# Designing a minibinder against a DUF4189 domain

The site on this DUF4189 domain-containing protein from Pseudomonadota poses a mixed chemical problem. Its largely helical surface sets greasy side chains among acidic and basic ones, so a binder has to cover hydrocarbon while leaving the charges access to water or a partner.

Target: MIKKSFVFTALVFATCLVPPPATAEEETGLAAIHDQRREGNRICMSSHFHYGSSSGHKTRKEAEIAAIRDWAGFTAWEYGLPWGSYRLAASKSMNCSQSGATWGCQVEARPCKPITRKKG

Starting 94-residue minibinder: MAYVSEISVADNKEEIISIIKEALELSEDGAFQLFIGTDNDDIYFVESYDGIISVYLYDDDDDDDDPIYVAESAEELYEWLEENFDKVKIYAYN

Here is the predicted structure of the unmutated complex.
Amino acid sequence: MIKKSFVFTALVFATCLVPPPATAEEETGLAAIHDQRREGNRICMSSHFHYGSSSGHKTRKEAEIAAIRDWAGFTAWEYGLPWGSYRLAASKSMNCSQSGATWGCQVEARPCKPITRKKG
Amino acid sequence: MAYVSEISVADNKEEIISIIKEALELSEDGAFQLFIGTDNDDIYFVESYDGIISVYLYDDDDDDDDPIYVAESAEELYEWLEENFDKVKIYAYN
Repeated sequence: MIKKSFVFTALVFATCLVPPPATAEEETGLAAIHDQRREGNRICMSSHFHYGSSSGHKTRKEAEIAAIRDWAGFTAWEYGLPWGSYRLAASKSMNCSQSGATWGCQVEARPCKPITRKKG
Repeated sequence: MAYVSEISVADNKEEIISIIKEALELSEDGAFQLFIGTDNDDIYFVESYDGIISVYLYDDDDDDDDPIYVAESAEELYEWLEENFDKVKIYAYN
């Protein structure tokens, strides 16, 4: 029930042109400023990348996960939850390095969303 | 925010099922992924769509990405974890 706590689109319709990042459950409208294309069963940003980063992790795998979560969290915050799946993202690139005993990673990928249609 | 603690799978059944259920509600329609690190040093992405839970191995370079396991409930996913691993780290969404 957490993310579906709510969207009162009916209440906000008079001002809905304003609050793009307010609803983490829905698309925010900000994705529409970028060119998008269909890639298989997904709609993807054609050329726009998002980035994520991490540092200070004990293992490379932990650093990779942290960078992915950073990417996904920012992407879902900016565009809405349907865009925040790293598995669905396109043009993924992950680069990691070690500094002393800890790891950091940087990730980039073009956000994608699933093509879904649900009738209530 | 529930995440990131290496925990015994057998000893934490109710907690793991609860974390899975919470994370899967948030991943509906492909939005977020639950990440599970295992004692074999593998990491899995776990997603739900329409009540079907799909498990994917992280670090597969192939875009032709098939799930390695499919579960129909959080309890079934827990059973898979318990059968295959002694300890896990669960990285729930923020």

All structures and binding effects here are computed, so treat them as reasonable guesses rather than measurements. Each design is compared with the working design, the best one so far. Swaps always refer to binder residues.

## The first two strands

With E25->K + F32->L + E47->M, predicted binding is reduced, and the starting sequence remains the working design. The complex can no longer be placed reliably, so there are no new contacts to interpret. Of the original residues, only E47 has steady contacts: a hydrogen bond to target S85 and a salt bridge to target R87. Methionine cannot replace these, which makes it a suspect, though its effect is not isolated.

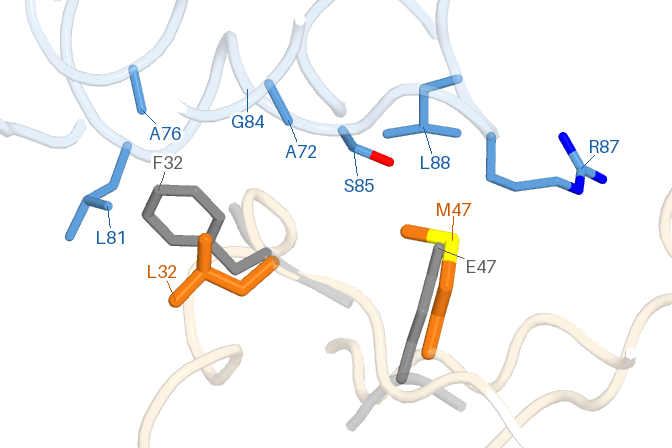
E47->M and F32->L near target L81, S85 and R87, with old side chains gray, new ones orange and target residues blue. Here and below, any dashes link polar atoms that lie close in one sampled model; a bond that most other predictions lack is treated as absent in the text.

G37->L makes the modelled interaction much stronger and becomes the working design. Glycine has no side chain to offer, whereas leucine reaches from the first strand to target I65. The pose shifts and binder A31 leaves target L81, but covering an exposed hydrophobic side chain apparently outweighs that loss.

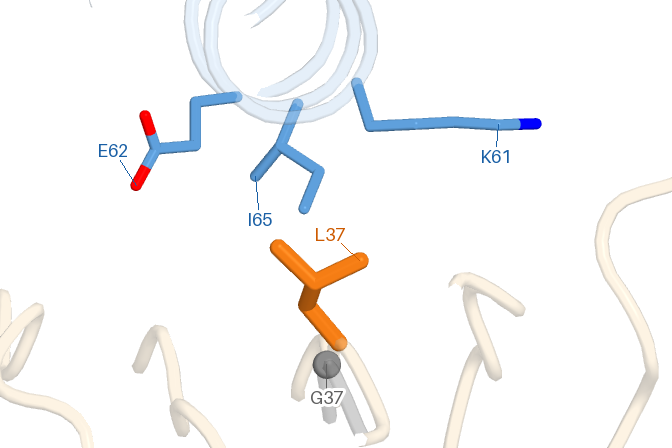
G37->L beside target K61, E62 and I65.

After E47->I, predicted binding is sharply reduced. Isoleucine rests against target R87 but forms neither the salt bridge nor the hydrogen bond to S85. The pose moves and binder D60 pairs with target R60, evidently too little to compensate.

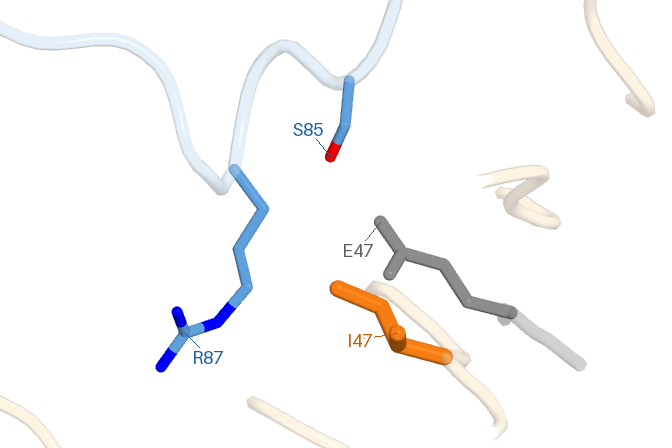
E47->I beside target S85 and R87.

Predicted binding is improved by F35->I, which is carried forward. The phenyl ring touches target I65, I68 and R69, while isoleucine here keeps only I65. Fewer contacts do not explain a gain, though a compact, β-branched residue may suit this strand better.

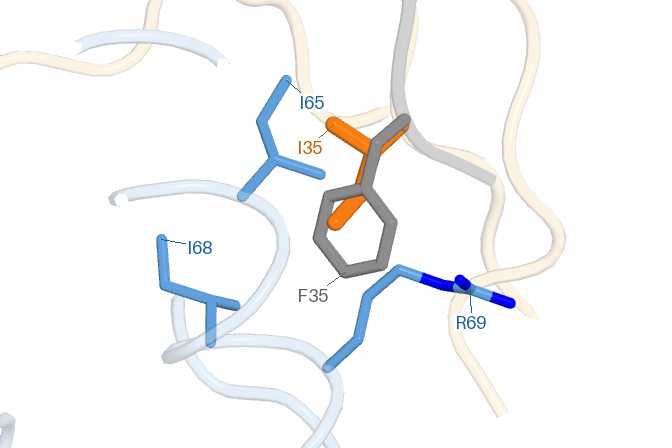
F35->I facing target I65, I68 and R69.

## The rim and outer loops

D41->E leaves predicted binding unchanged. Both acids only graze target K61, so the extra methylene buys no salt bridge, and aspartate stays.

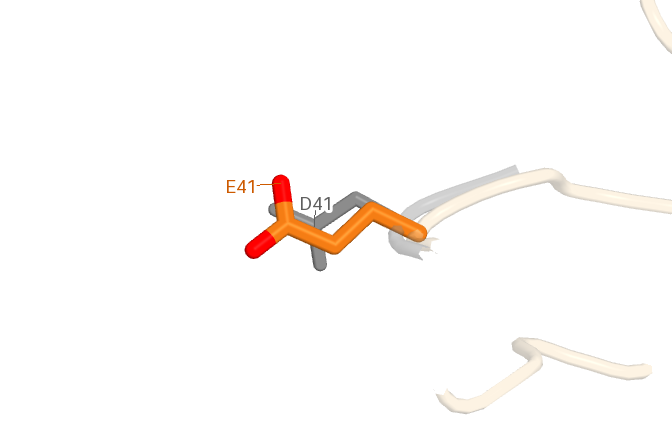
D41->E, with no target residue close enough to draw.

For E28->K, the modelled interaction is about as strong as before. Neither side chain in this loop makes steady contact with the target. A close approach between two acids, binder D60 and target E64, disappears without evident benefit, and the swap is not kept.

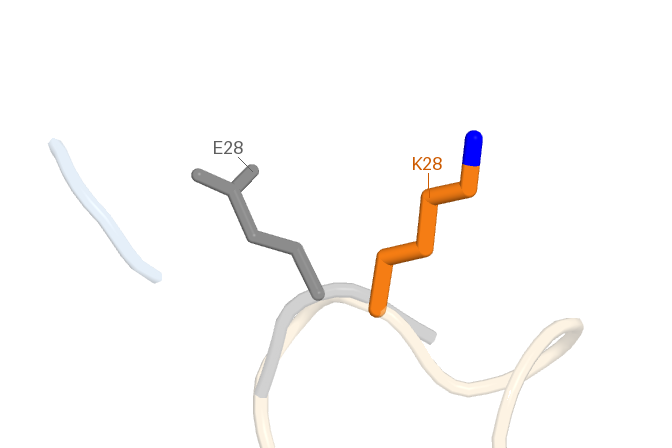
E28->K, with the old binder laid onto the new pose and no target residue close enough to draw.

E72->K also has no real effect on predicted binding and is dropped. The pose shifts and binder D60 again parts from target E64, but position 72 stays off the interface with either charge.

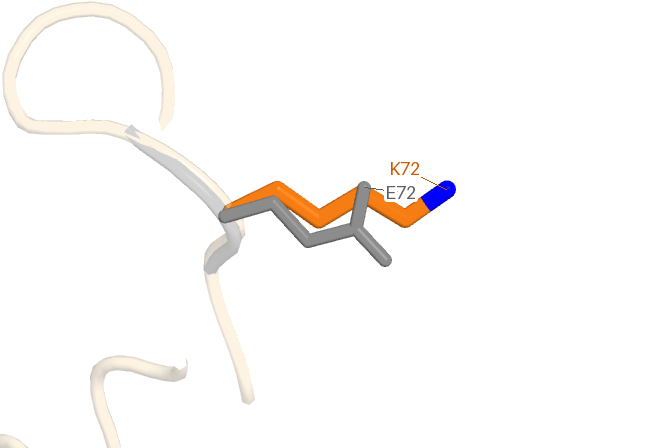
E72->K, with the old binder laid onto the new pose and no target residue close enough to draw.

Predicted binding holds level with D63->E. Neither acid finds a steady partner, and the working design stays. Binder D60 separates from target E64 once more, suggesting that this repulsion costs little.

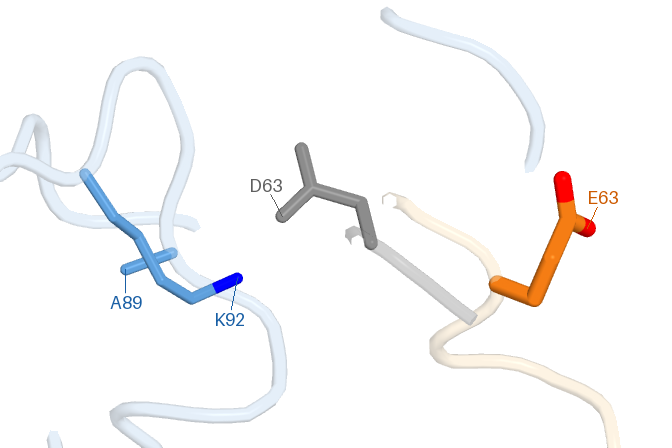
D63->E near target A89 and K92.

## The sheet face and its edges

The modelled interaction gets weaker with E47->N + Y91->F + Y93->T. Neutral, shorter asparagine only brushes target R87 and loses the bond to S85. Phenylalanine preserves the tyrosine's packing against target I65 and R69, while threonine trades the ring's contact with target A72 and G84 for glancing ones with R69 and A72. Positions 47 and 93 are the likelier causes, and none of the swaps is kept.

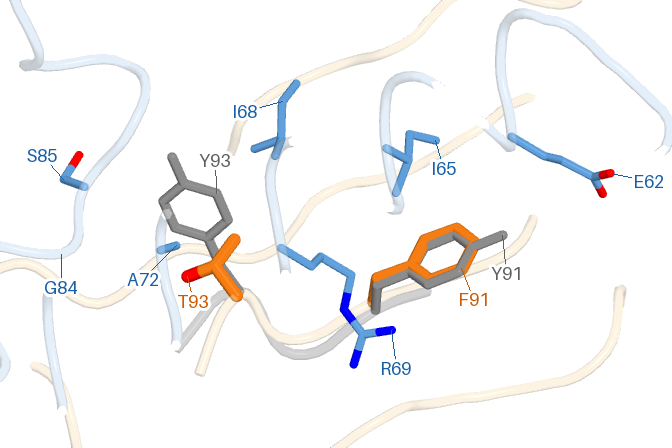
Y93->T and Y91->F near target I65, R69, A72 and G84.

D41->E + D60->E + N94->Q produces essentially no change in predicted binding. E60 gains a salt bridge to target R60 but remains near the like charge of target E64. E41 still skims target K61, and Q94 loses a faint contact with target L81. The working design stands.

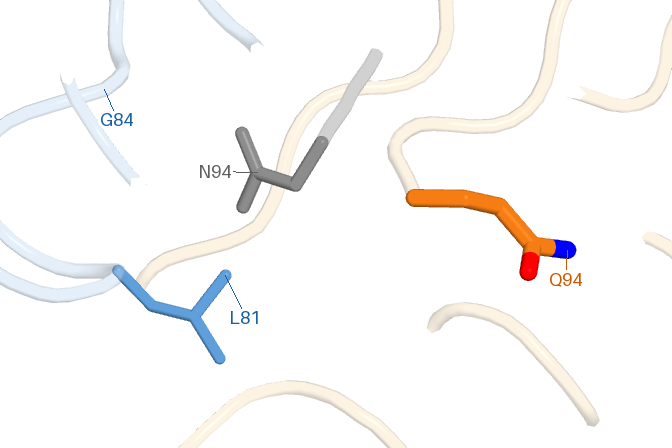
N94->Q near target L81 and G84.

With Y3->F + I43->R + Y91->E, the modelled interaction gets much weaker. Position 3 loses a marginal contact with target R69. R43 forms a salt bridge with target E64 and still touches K61, but gives up I65. E91 keeps the tyrosine's neighbors and adds a salt bridge to R69.

Elsewhere, binder Q33 and D41 gain hydrogen bonds, and I35 replaces F45 against target I68. These additions do not rescue the design, plausibly because two charges now border hydrophobic I65, where shedding water is costly.

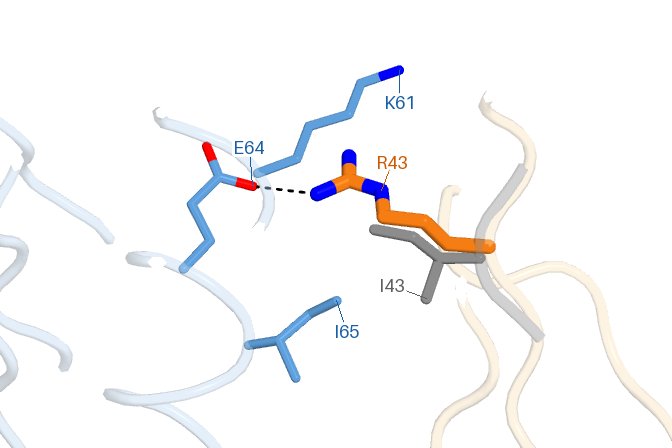
I43->R near target K61, E64 and I65, with the old binder laid onto the new pose.

D29->K + I43->L + Y49->G reduces predicted binding. Leucine keeps the contacts with target K61 and I65. However, lysine forfeits the aspartate's salt bridge to target K118 and merely brushes L81, while glycine removes the ring lying against target P114. Either loss could be responsible, as could the changed shape at 43, and all three swaps are discarded.

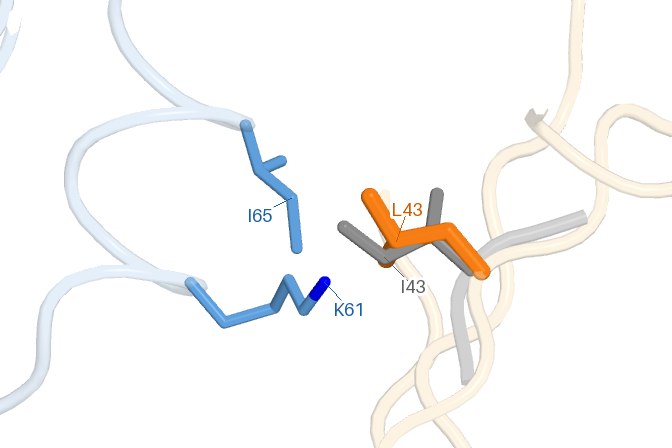
I43->L beside target K61 and I65.

Predicted binding is unchanged by D41->S, so it is not adopted. Serine grazes target K61 just as aspartate does, suggesting that the negative charge contributes little.

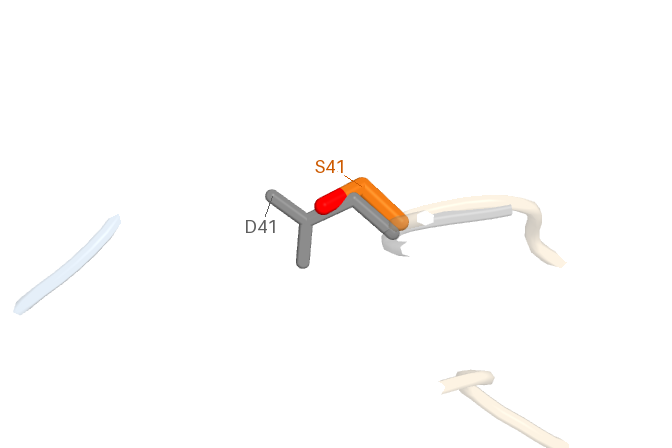
D41->S, with no target residue close enough to draw.

Y91->Q weakens the modelled interaction greatly. Glutamine hydrogen-bonds to target R69 and stays against it, but leaves I65, and binder A92 loses its backbone hydrogen bond to R69. A broad ring probably both covers I65 and steadies this last strand, which fits the packing preserved earlier by phenylalanine.

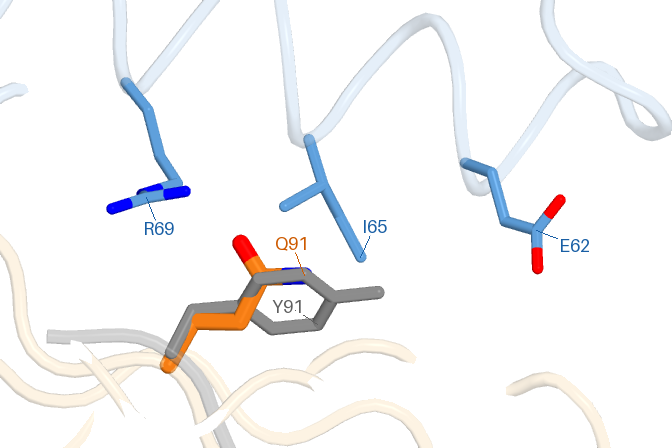
Y91->Q near target E62, I65 and R69.

Under E28->S + F45->N + Y58->F, predicted binding falls steeply. Position 28 remains out of contact. F45 lies across target I68, Y86 and R87, whereas asparagine scarcely reaches R87. F58 keeps target I68 and picks up Y86, but has no hydroxyl to bond with E64. The lost ring and the lost hydrogen bond are both credible causes, and the design is set aside.

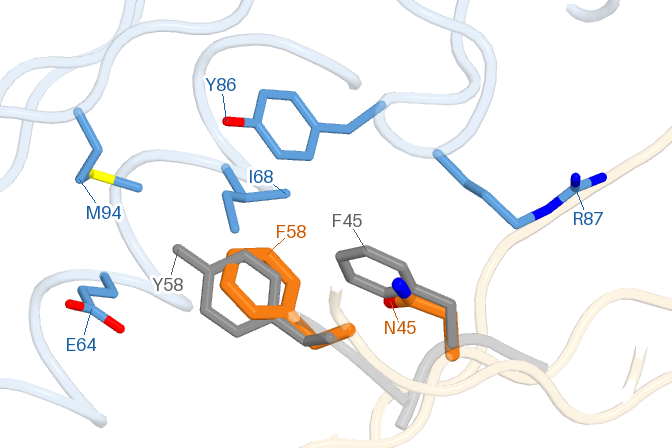
Y58->F and F45->N among target E64, I68, Y86 and R87.

E47->I, now in the design carrying I35, again reduces predicted binding, though less severely. Contact with target R87 survives, but the salt bridge and the hydrogen bond to S85 do not. Greasy contact seems a poor substitute for this carboxylate, so glutamate stays.

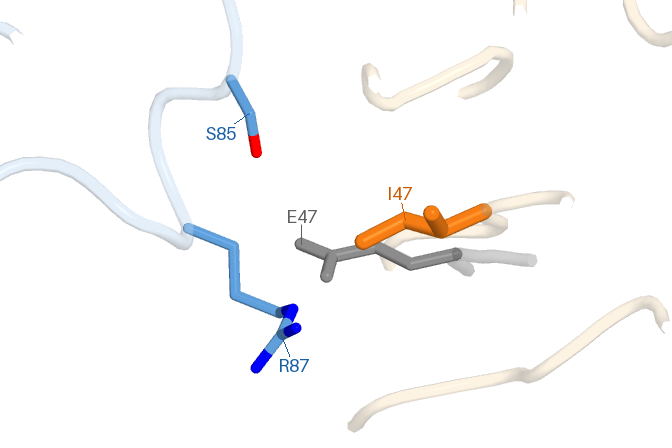
E47->I next to target S85 and R87.

## The periphery and the ends of the strands

The modelled interaction is neither stronger nor weaker with D41->Q. Like aspartate, glutamate and serine, glutamine makes only a glancing contact with target K61, and the swap is left out.

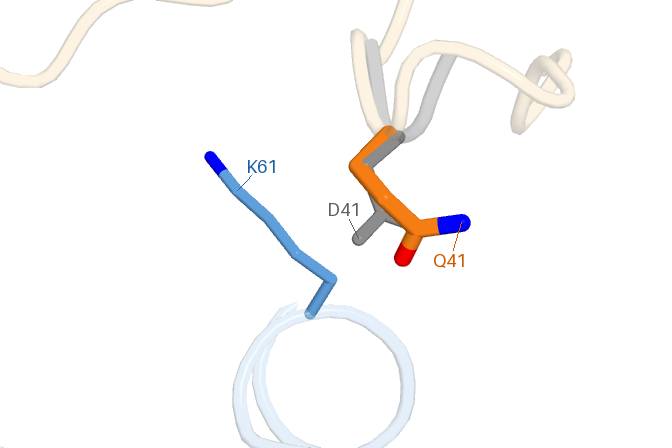
D41->Q near target K61.

A31->G + F32->P + A92->I improves predicted binding, and all three enter the working design. Where phenylalanine has no steady contact, proline nestles against target L81, G84 and S85. G31 lightly touches L81, and I92 retains the backbone hydrogen bond to target R69. Proline's compact ring is the most visible explanation, but the swaps are not tested separately.

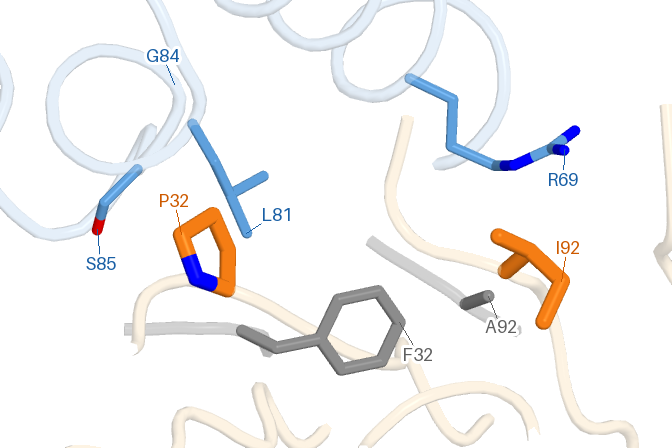
F32->P and A92->I near target R69, L81, G84 and S85.

E15->K makes no appreciable difference to predicted binding and is not kept. This helix position stays clear of the target, although binder Y56 gains a hydrogen bond to target R87 elsewhere.

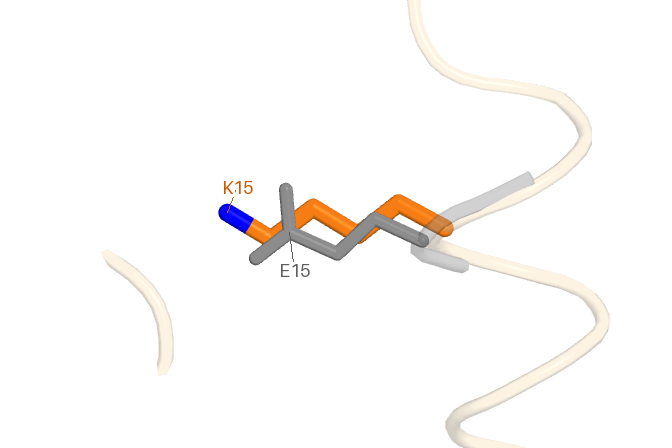
E15->K, with no target residue close enough to draw.

## The whole interface

The best design combines A31->G + F32->P + F35->I + G37->L + A92->I. Its interface is confidently modelled, and its predicted binding is much improved over the start.

Final design: MAYVSEISVADNKEEIISIIKEALELSEDGGPQLIILTDNDDIYFVESYDGIISVYLYDDDDDDDDPIYVAESAEELYEWLEENFDKVKIYIYN

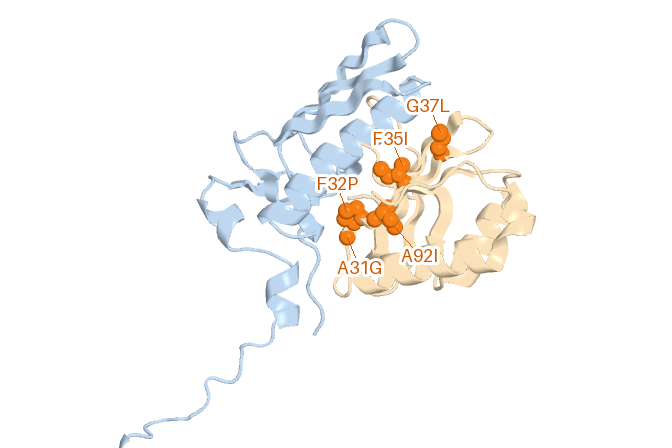
The final complex, with the target pale blue, the binder pale orange and side chains that differ from the start as orange spheres.

The predictions favor a hydrophobic cover over target I65, made from aliphatic residues at binder positions 35, 37 and 43 and an aromatic ring at 91. Beside it, the backbone at 92 should keep its hydrogen bond to target R69. They also favor glutamate at 47, paired with target S85 and R87.

The support is less direct for positions changed only in groups. It points to F45 against target I68 and Y86, Y58 bonding to target E64, Y49 against target P114, Y93 against target A72, and P32, together with G31 and I92, to bring the binder onto target L81.

In these models, the things to avoid are removing the carboxylate at 47 and placing polar or charged side chains over target I65, even when they add a hydrogen bond or salt bridge. Binder positions 15, 28, 41, 63 and 72 tolerate the individual swaps tried but offer no predicted gain.